Designing a nanobody against a Paenibacillus CBS domain-containing protein

Target, the CBS domain-containing protein from Paenibacillus: MTTTAISTDLKLADLMRPAPIVYDHHTCRQALRLMFEHPESKCLVLCNPVDEPVGLLMSEMFFLKVSGRFGMDTFYKEPAMKLAHKAPLTVDITTAPHTVLAMAMDRHPMQQNDCIIVTDGGKLAGAVYVADLLALQ

Starting nanobody, numbered sequentially along its chain: DVQLQASGGGSVQAGGSLRLSCVASQNLLRFWWLGWYRQVPGSQRERVALIQFSTIDYAGSVEGRFTISRDNAKNSIYLQMNNLKPEDSAVYYCRALLGKQYWGQGTQVTVSS

Folding the sequences together gives this model.
């Protein structure tokens, strides 16, 4: 069995990036505005009032769905939660990066590149991109 | 390293006002998220107000009564709390996020009926 090439000196805190937060009262219009204010982020994370993650929006797919010809009429005033992935991969900040990569690659093929939500004490800390985990190999 | 120092708590009668301050040891423009949270014993810290870039968000229970603001020249964020209610009694914490979360030490707010 081969050893994973991911560096054992790096931690999720070194790899994670800020992710914009969407709350349950935000509409798709408001989530789009937040997305445009954070062009560096691949995702938005939906949180409850105590900042526990409850969903994920991948920015590109969310944009495409809402900004299509009829998407604005259908979704613009709807809650952003309606379009969210409700069971995203979520890991504690102390989880080893190689473990996170293995978990990410065990996901359904349509979700294997989705961002991974990182928590600290159950609360949103950031997001990790699969590409950044793969780059460590 | 980032240090956050919260102050301005105290005791007040219901209907009164308080202004909380939080001073950062670094330029506020570096942070993506700045906010106020509160905690009563036995509960988790919950969001009161959050600034994400240009977007401001309030918890429903405080909307219309509380106002978050920032003064970049003083590296400070504020929470103006008006029409205070006994259920607003809690320890209030400021928070900043820049790749890592930073929390201030709490400041106690007590609202008597």
């Amino acid at each position: 069995m081969t050893t994973t090439a991911i560096s054992t000196d790096l931690k999720l805190a070194d790899l994670m990036r800020p992710a914009p937060i969407v709350y349950d009262h935000h509409t798709c219009r408001q989530a789009l505005r937040l997305m445009f204010e954070h062009p560096e982020s691949k995702c938005l994370v939906l949180c409850n009032p105590v900042d526990e993650p409850v969903g994920l929006l991948m920015s590109e797919m969310f944009f495409l769905k809402v900004s299509g010809r009829f998407g604005m009429d259908t979704f613009y005033k709807e809650p952003a939660m309606k379009l969210a992935h409700k069971a995203p991969l979520t890991v504690d900040i102390t989880t080893a990066p190689h473990t996170v990569l293995a978990m990410a690659m065990d996901r359904h093929p349509m979700q294997q590149n989705d961002c991974i939500i990182v928590t600290d004490g159950g609360k949103l800390a950031g997001a990790v991109y699969v590409a950044d985990l793969l780059a460590l190999q | 390293d980032v240090q956050l120092q919260a102050s301005g708590g105290g005791s007040v009668q219901a209907g009164g006002s308080l202004r909380l301050s939080c001073v950062a040891s670094q330029n506020l423009l570096r942070f993506w998220w700045l906010g106020w949270y509160r905690q009563v014993p036995g509960s988790q810290r919950e969001r009161v107000a959050l600034i994400q870039f240009s977007t401001i968000d309030y918890a429903g229970s405080v909307e219309g009564r509380f106002t978050i603001s920032r003064d970049n020249a003083k590296n400070s964020i504020y929470l103006q709390m008006n029409n205070l209610k006994p259920e607003d009694s809690a320890v209030y914490y400021c928070r900043a996020l820049l790749g890592k979360q930073y929390w201030g030490q709490g400041t106690q707010v007590t609202v008597s009926s």

All structures were computed, and the effect of each mutation was judged from a predicted interface rather than measured.

1. Gln52Asp + Arg95His, in the nanobody's CDR2 and CDR3, gave a poorer predicted binder than the starting design, which served as the baseline. The pair added an acid and removed a dependable positive charge. Neither design could be placed reliably on the target, so no contact explained the difference.

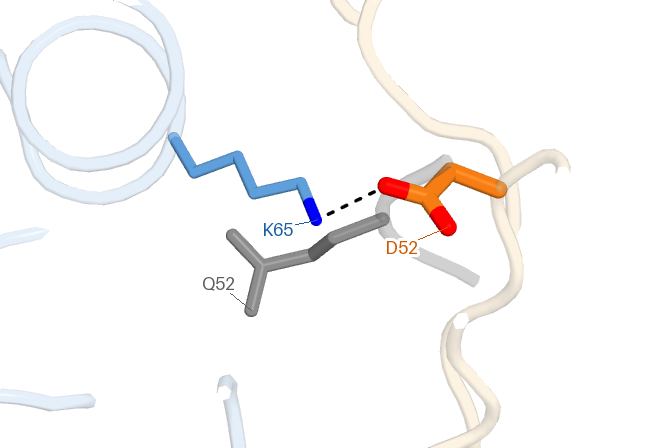
Gln52Asp near target Lys65, with the earlier binder laid onto the new pose; in the close-ups, old side chains are gray, new ones orange and target residues blue. These views use one predicted model apiece and draw its polar contacts as dashes; the text goes by what most predictions agree on, which may be fewer bonds.

2. With Thr55Ile + Asp57Gly, both in CDR2, the modelled interface deteriorated. Two side chains capable of hydrogen bonding gave way to a hydrocarbon and a flexible glycine. The pose remained uncertain, leaving the cause unknown.

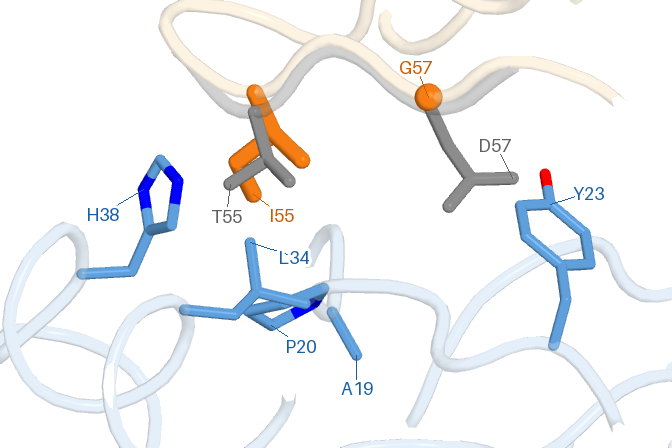
Thr55Ile + Asp57Gly near target Tyr23, Leu34 and His38, with the earlier binder laid onto the new pose.

3. Gly99Phe + Gln101Ile produced a predicted loss. Both mutations made CDR3 more hydrophobic, but a nonpolar group generally helps only where it fits a complementary surface, and no settled binding mode emerged.

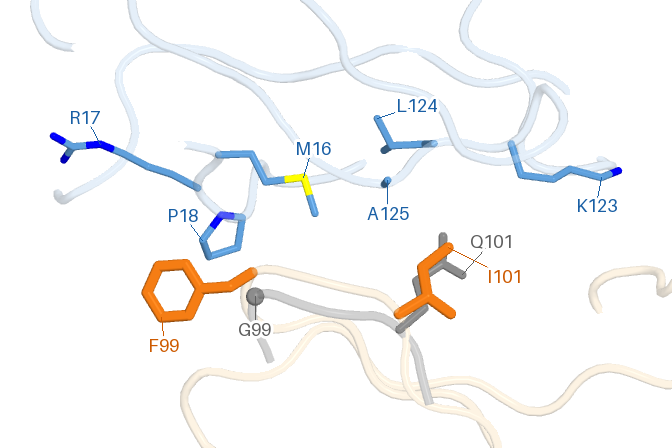
Gly99Phe + Gln101Ile with target Met16, Pro18, Lys123 and Ala125.

4. Trp32Tyr, in CDR1, left the predicted binding essentially unchanged. The tyrosine did find a definable position, lying against target Pro18 and His38 and hydrogen bonding to Glu40. These contacts brought no overall advantage, and the starting design remained the baseline.

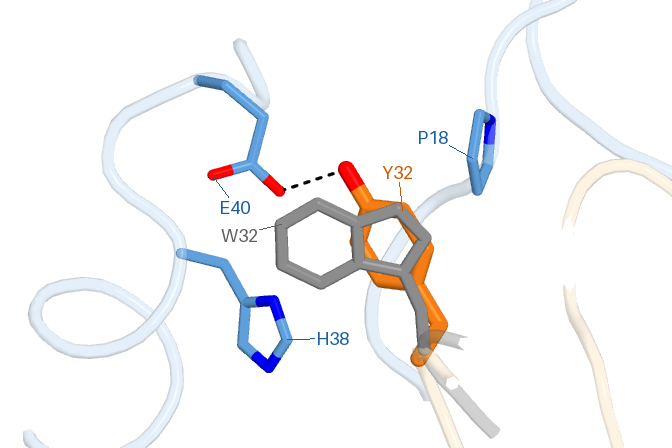
Trp32Tyr with target Pro18, His38 and Glu40.

5. For Thr55Arg, in CDR2, the predicted effect was negative. A short, neutral side chain became long and positive, but without a trustworthy pose the loss could not be traced to any interaction.

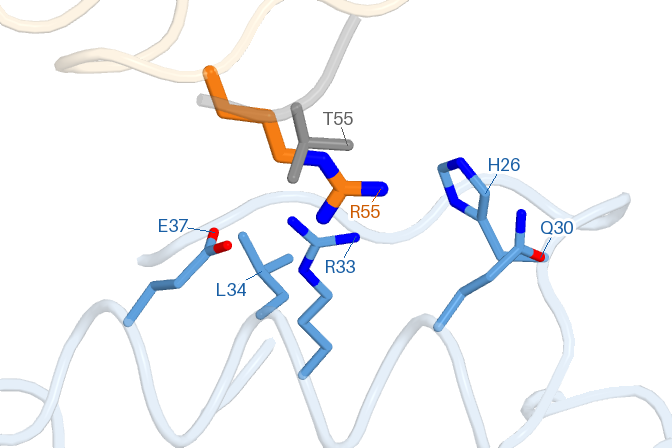
Thr55Arg with target Arg33, Leu34 and Glu37.

6. Phe53Tyr + Asp57Leu made a poorer predicted binder. CDR2 gained a hydroxyl on one ring and exchanged an acid for a hydrophobic group of similar size. The docking stayed ambiguous, and the two effects could not be separated.

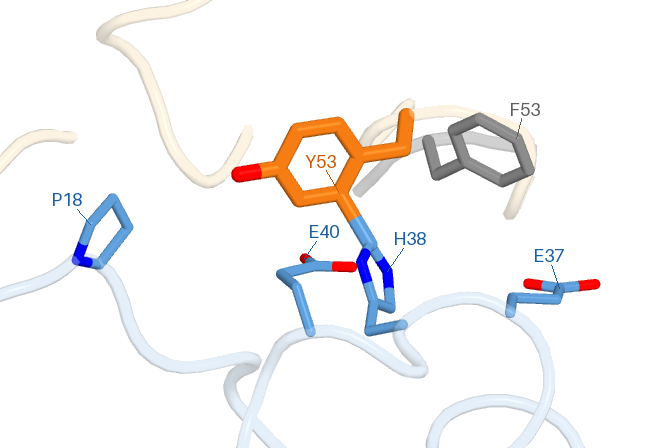
Phe53Tyr with target Pro18, Glu37, His38 and Glu40.

7. Leu50Ile + Thr55Ile, again in CDR2, led to a predicted loss. The first mutation moved a branch closer to the backbone, and the second removed a hydroxyl. No reliable contacts were available to interpret, and the baseline stood.

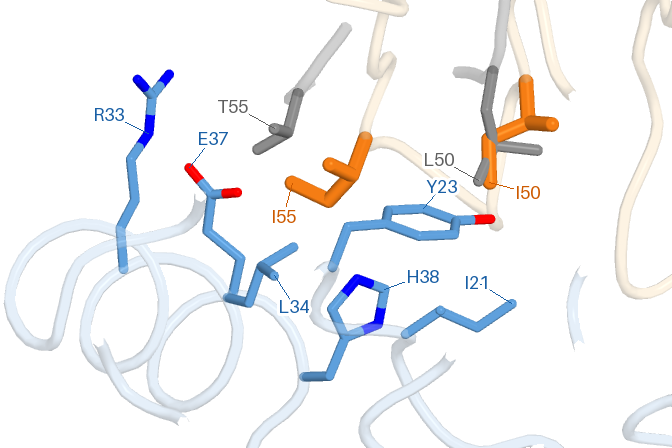
Leu50Ile + Thr55Ile with target Ile21, Tyr23, Leu34 and Glu37.

8. Arg95Lys, at the base of CDR3, brought a large predicted gain. The nanobody now took a well-defined pose, with Lys95 forming a salt bridge to Asp51 in a target loop. Binder Trp33 lay over target Pro18, Ala19 and Pro20, and binder Phe53 against Pro18 and His38. Since arginine is also positive, charge alone was not the explanation; lysine's compact amino group may have fitted where the broad guanidinium did not. This mutant became the baseline.

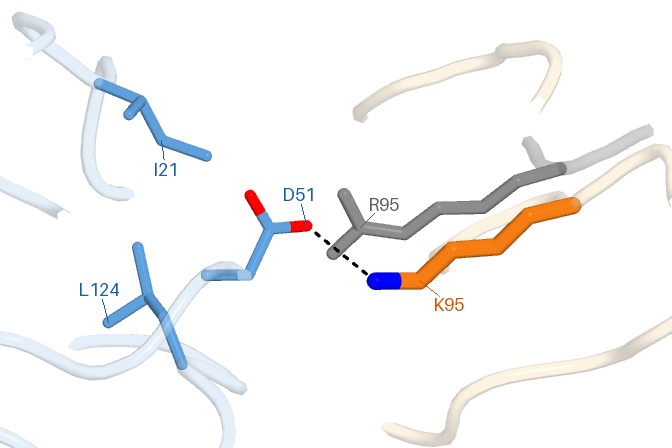
Arg95Lys with target Ile21, Asp51 and Leu124.

9. After Phe53Ser + Lys95Arg, the modelled interface deteriorated sharply. The pose became uncertain again, taking with it the salt bridge to target Asp51 and the ring's packing on Pro18 and His38. Undoing the previous mutation could have been enough by itself, so this said little about serine. The baseline kept Phe53 and Lys95.

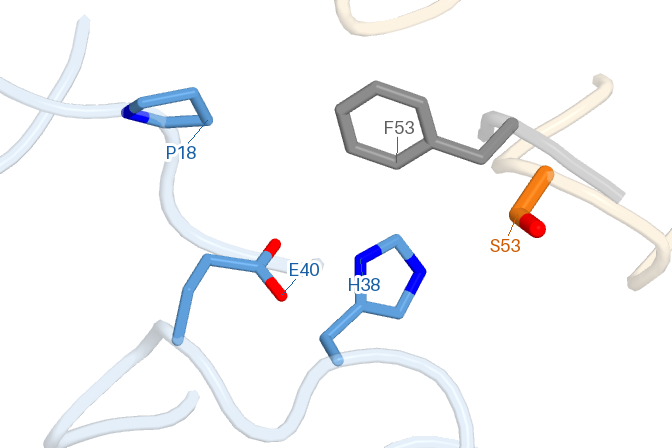
Phe53Ser with target Pro18, His38 and Glu40.

10. Trp33Met + Gly99Lys, in CDR1 and CDR3, gave a better predicted binder. Where the tryptophan had covered target Pro18, Ala19 and Pro20, the slimmer methionine packed against Ile21. Gly99 had only grazed target Met16, Ile93 and Ala125, and lysine extended that light contact to Ala13 and Asp14. Binder Asp57 stopped packing on Tyr23. A flexible methionine may have allowed closer seating, or the lysine may have benefited from the acidic Asp14, but neither was tested alone. Both were carried forward.

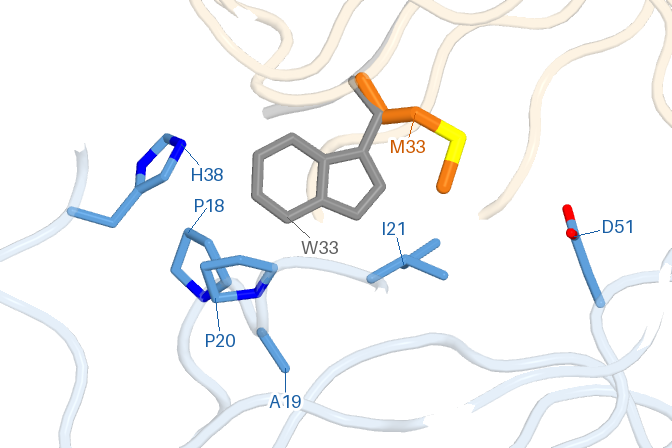
Trp33Met with target Pro18, Ala19, Pro20 and Ile21.

11. With Thr55Lys + Lys100His, the modelled interface improved. In CDR2, Thr55 had packed on Leu34 and hydrogen bonded to Glu37 of a target helix, whereas lysine merely brushed them. In CDR3, Lys100 had hardly reached target Asp120, but histidine hydrogen bonded to it and packed on Ile93, as suits a ring that offers both polar nitrogens and a flat face. Binder Trp32 also gained contact with Ile21, and Phe53 with Pro20. The contacts suggested histidine as the likelier contributor, though no mutant isolated it. The pair joined the baseline.

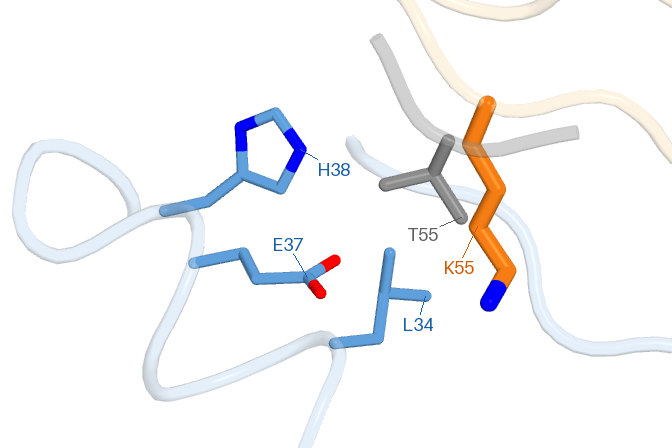
Thr55Lys with target Leu34, Glu37 and His38.

12. Phe53His + Leu98Phe, in CDR2 and CDR3, caused a large predicted loss. Phe53 had rested on target Pro18, Pro20 and His38, while histidine kept only a faint contact with His38. Leu98 had skimmed Ala125, and phenylalanine found no stable partner. Binder Trp32 shifted from Ala19 and Ile21 toward Met16 and Arg17, Met33 regained contact with Ile21, and Asp57 lost its hydrogen bond to His25. A smaller, more polar ring plausibly matched the prolines less well, although Phe98 may have shared the blame.

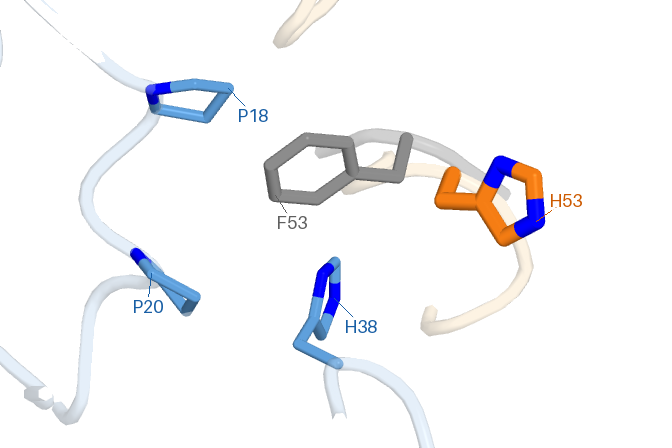
Phe53His with target Pro18, Pro20 and His38.

13. The predicted effect of Trp32Leu + Gln101Phe was strongly negative, and the mutant had no dependable pose. In the baseline, the CDR1 tryptophan spanned target Pro18, Ala19 and Ile21. Gln101, in CDR3, packed on Lys123 and made two hydrogen bonds with Asp120, one through its own backbone and one to the target's. Leucine offered less surface and phenylalanine no side-chain hydrogen bonding, so either could have undermined the complex.

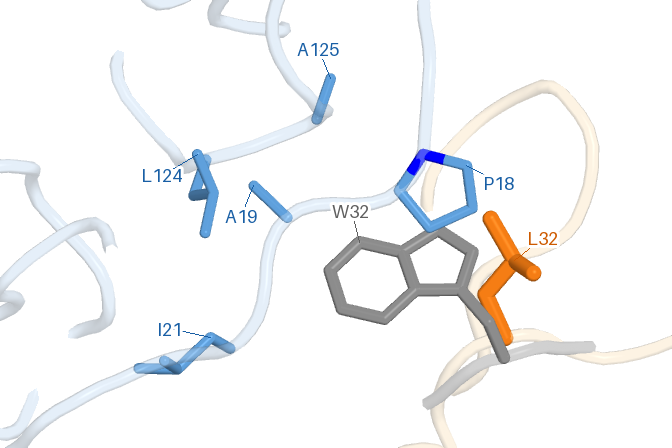
Trp32Leu with target Pro18, Ala19 and Ile21, the mutant laid onto the earlier design's pose.

14. Trp32Val + Tyr58Glu, in CDR1 and CDR2, yielded a far poorer predicted binder. Valine retained only target Pro18 of the tryptophan's three partners, and glutamate lost the tyrosine's marginal contact with His25. Binder Met33 picked up Ile21, and framework Arg47 gained hydrogen bonds to Tyr23 and the Asn48 backbone. However, binder Asp57 lost its bond to His25, Leu97 its packing on Ala125, and Gln101 its backbone bond to Asp120. Together with the leucine mutant and the earlier tolerance of tyrosine, this suggested a preference for a large aromatic at position 32, though both aliphatic replacements came with a second mutation.

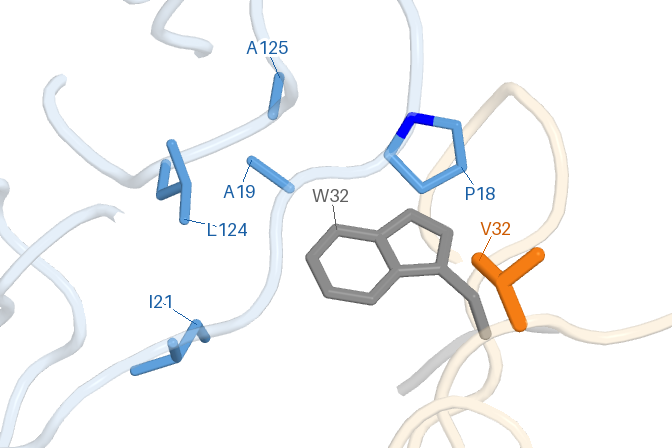
Trp32Val with target Pro18, Ala19 and Ile21.

15. Gln52Asp + Leu97Tyr resulted in a steep predicted loss, with no clear binding mode left. Gln52, in CDR2, had packed on target Ile21 and hydrogen bonded to its backbone, while Leu97, in CDR3, had sat against Ala125 in a target strand. Aspartate is shorter and lacks glutamine's amide donor, and tyrosine may have been too bulky for the leucine's place. Either could account for the result.

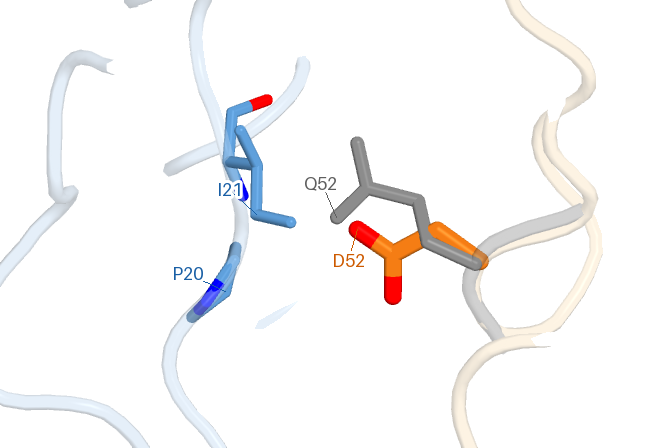
Gln52Asp with target Pro20 and Ile21, the mutant laid onto the earlier design's pose.

16. Under Asp57Tyr, in CDR2, the modelled interface deteriorated. Aspartate had hydrogen bonded to both His25 and His26 in a target loop, whereas tyrosine only packed on His26. Binder Gln52 gained packing on Pro20 and Lys55 a salt bridge to Glu37, but Lys99 lost its hydrogen bond to the Ala13 backbone. This single mutation suggested that the paired histidines were better served by a small hydrogen-bond acceptor than by a ring. The baseline was retained.

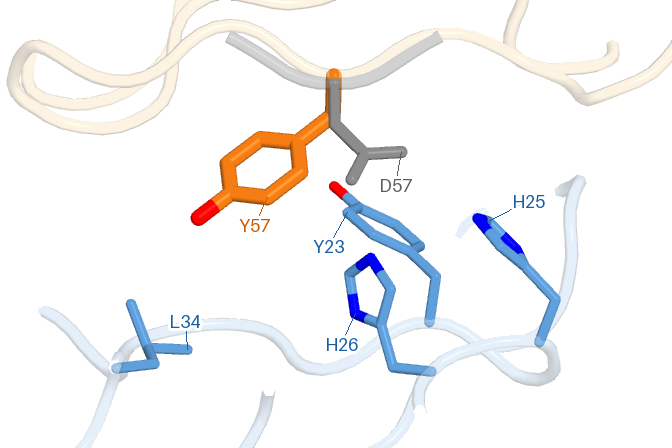
Asp57Tyr with target Tyr23, His25 and His26.

17. Phe53Gly + His100Arg produced a large predicted loss and an unresolved pose. Glycine removed the CDR2 ring that had covered target Pro18, Pro20 and His38. Arginine replaced the CDR3 histidine that had engaged Ile93 and Asp120, and although it can pair with an aspartate, it did not rescue this mutant. With two contact residues altered together, the loss could not be apportioned.

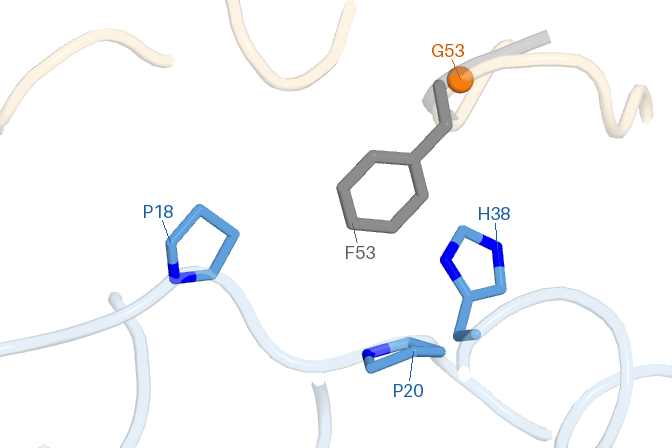
Phe53Gly with target Pro18, Pro20 and His38, the mutant laid onto the earlier design's pose.

The best design was therefore mutant 11, carrying Trp33Met + Thr55Lys + Arg95Lys + Gly99Lys + Lys100His. It was a far better predicted binder than the start and had a confidently modelled interface.

Final sequence: DVQLQASGGGSVQAGGSLRLSCVASQNLLRFWMLGWYRQVPGSQRERVALIQFSKIDYAGSVEGRFTISRDNAKNSIYLQMNNLKPEDSAVYYCKALLKHQYWGQGTQVTVSS

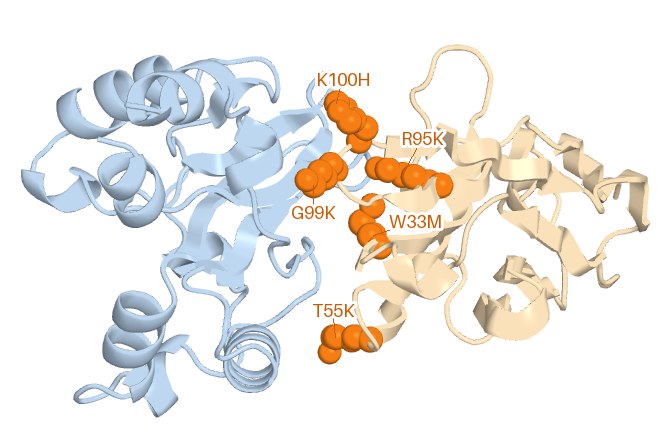
The whole final complex, with the target pale blue, the binder pale orange and side chains that differ from the start shown as orange spheres.

Against this target, the predictions favored above all a lysine at binder position 95, paired with target Asp51. Around it, the unmutated framework contributed: Tyr37 hydrogen bonded to Asp51, Gln44 met Val50 and Lys123, and Arg47 bonded backbone to backbone with Pro49 and, like CDR2 Leu50, packed on Tyr23.

Over the target loop from Pro18 to Ile21, the predictions favored large aromatics, Trp32 and Phe53, with the Gln52 amide reaching the Ile21 backbone. The target's His25 and His26 were best matched by binder Asp57. In CDR3, the preferred design had aliphatic Leu97 on target Ala125, Lys99 against Ala13 and Met16, and the polar His100 and Gln101 at Asp120. Met33 and Lys55 arrived in favorable pairs, but their own contributions remained uncertain.

The predictions disfavored arginine at binder position 95 and tyrosine at 57. On the less direct evidence of double mutants, they also disfavored smaller residues at 32 and 53, an acid at 52, arginine at 100, and aromatic rings at 97, 98 and 101.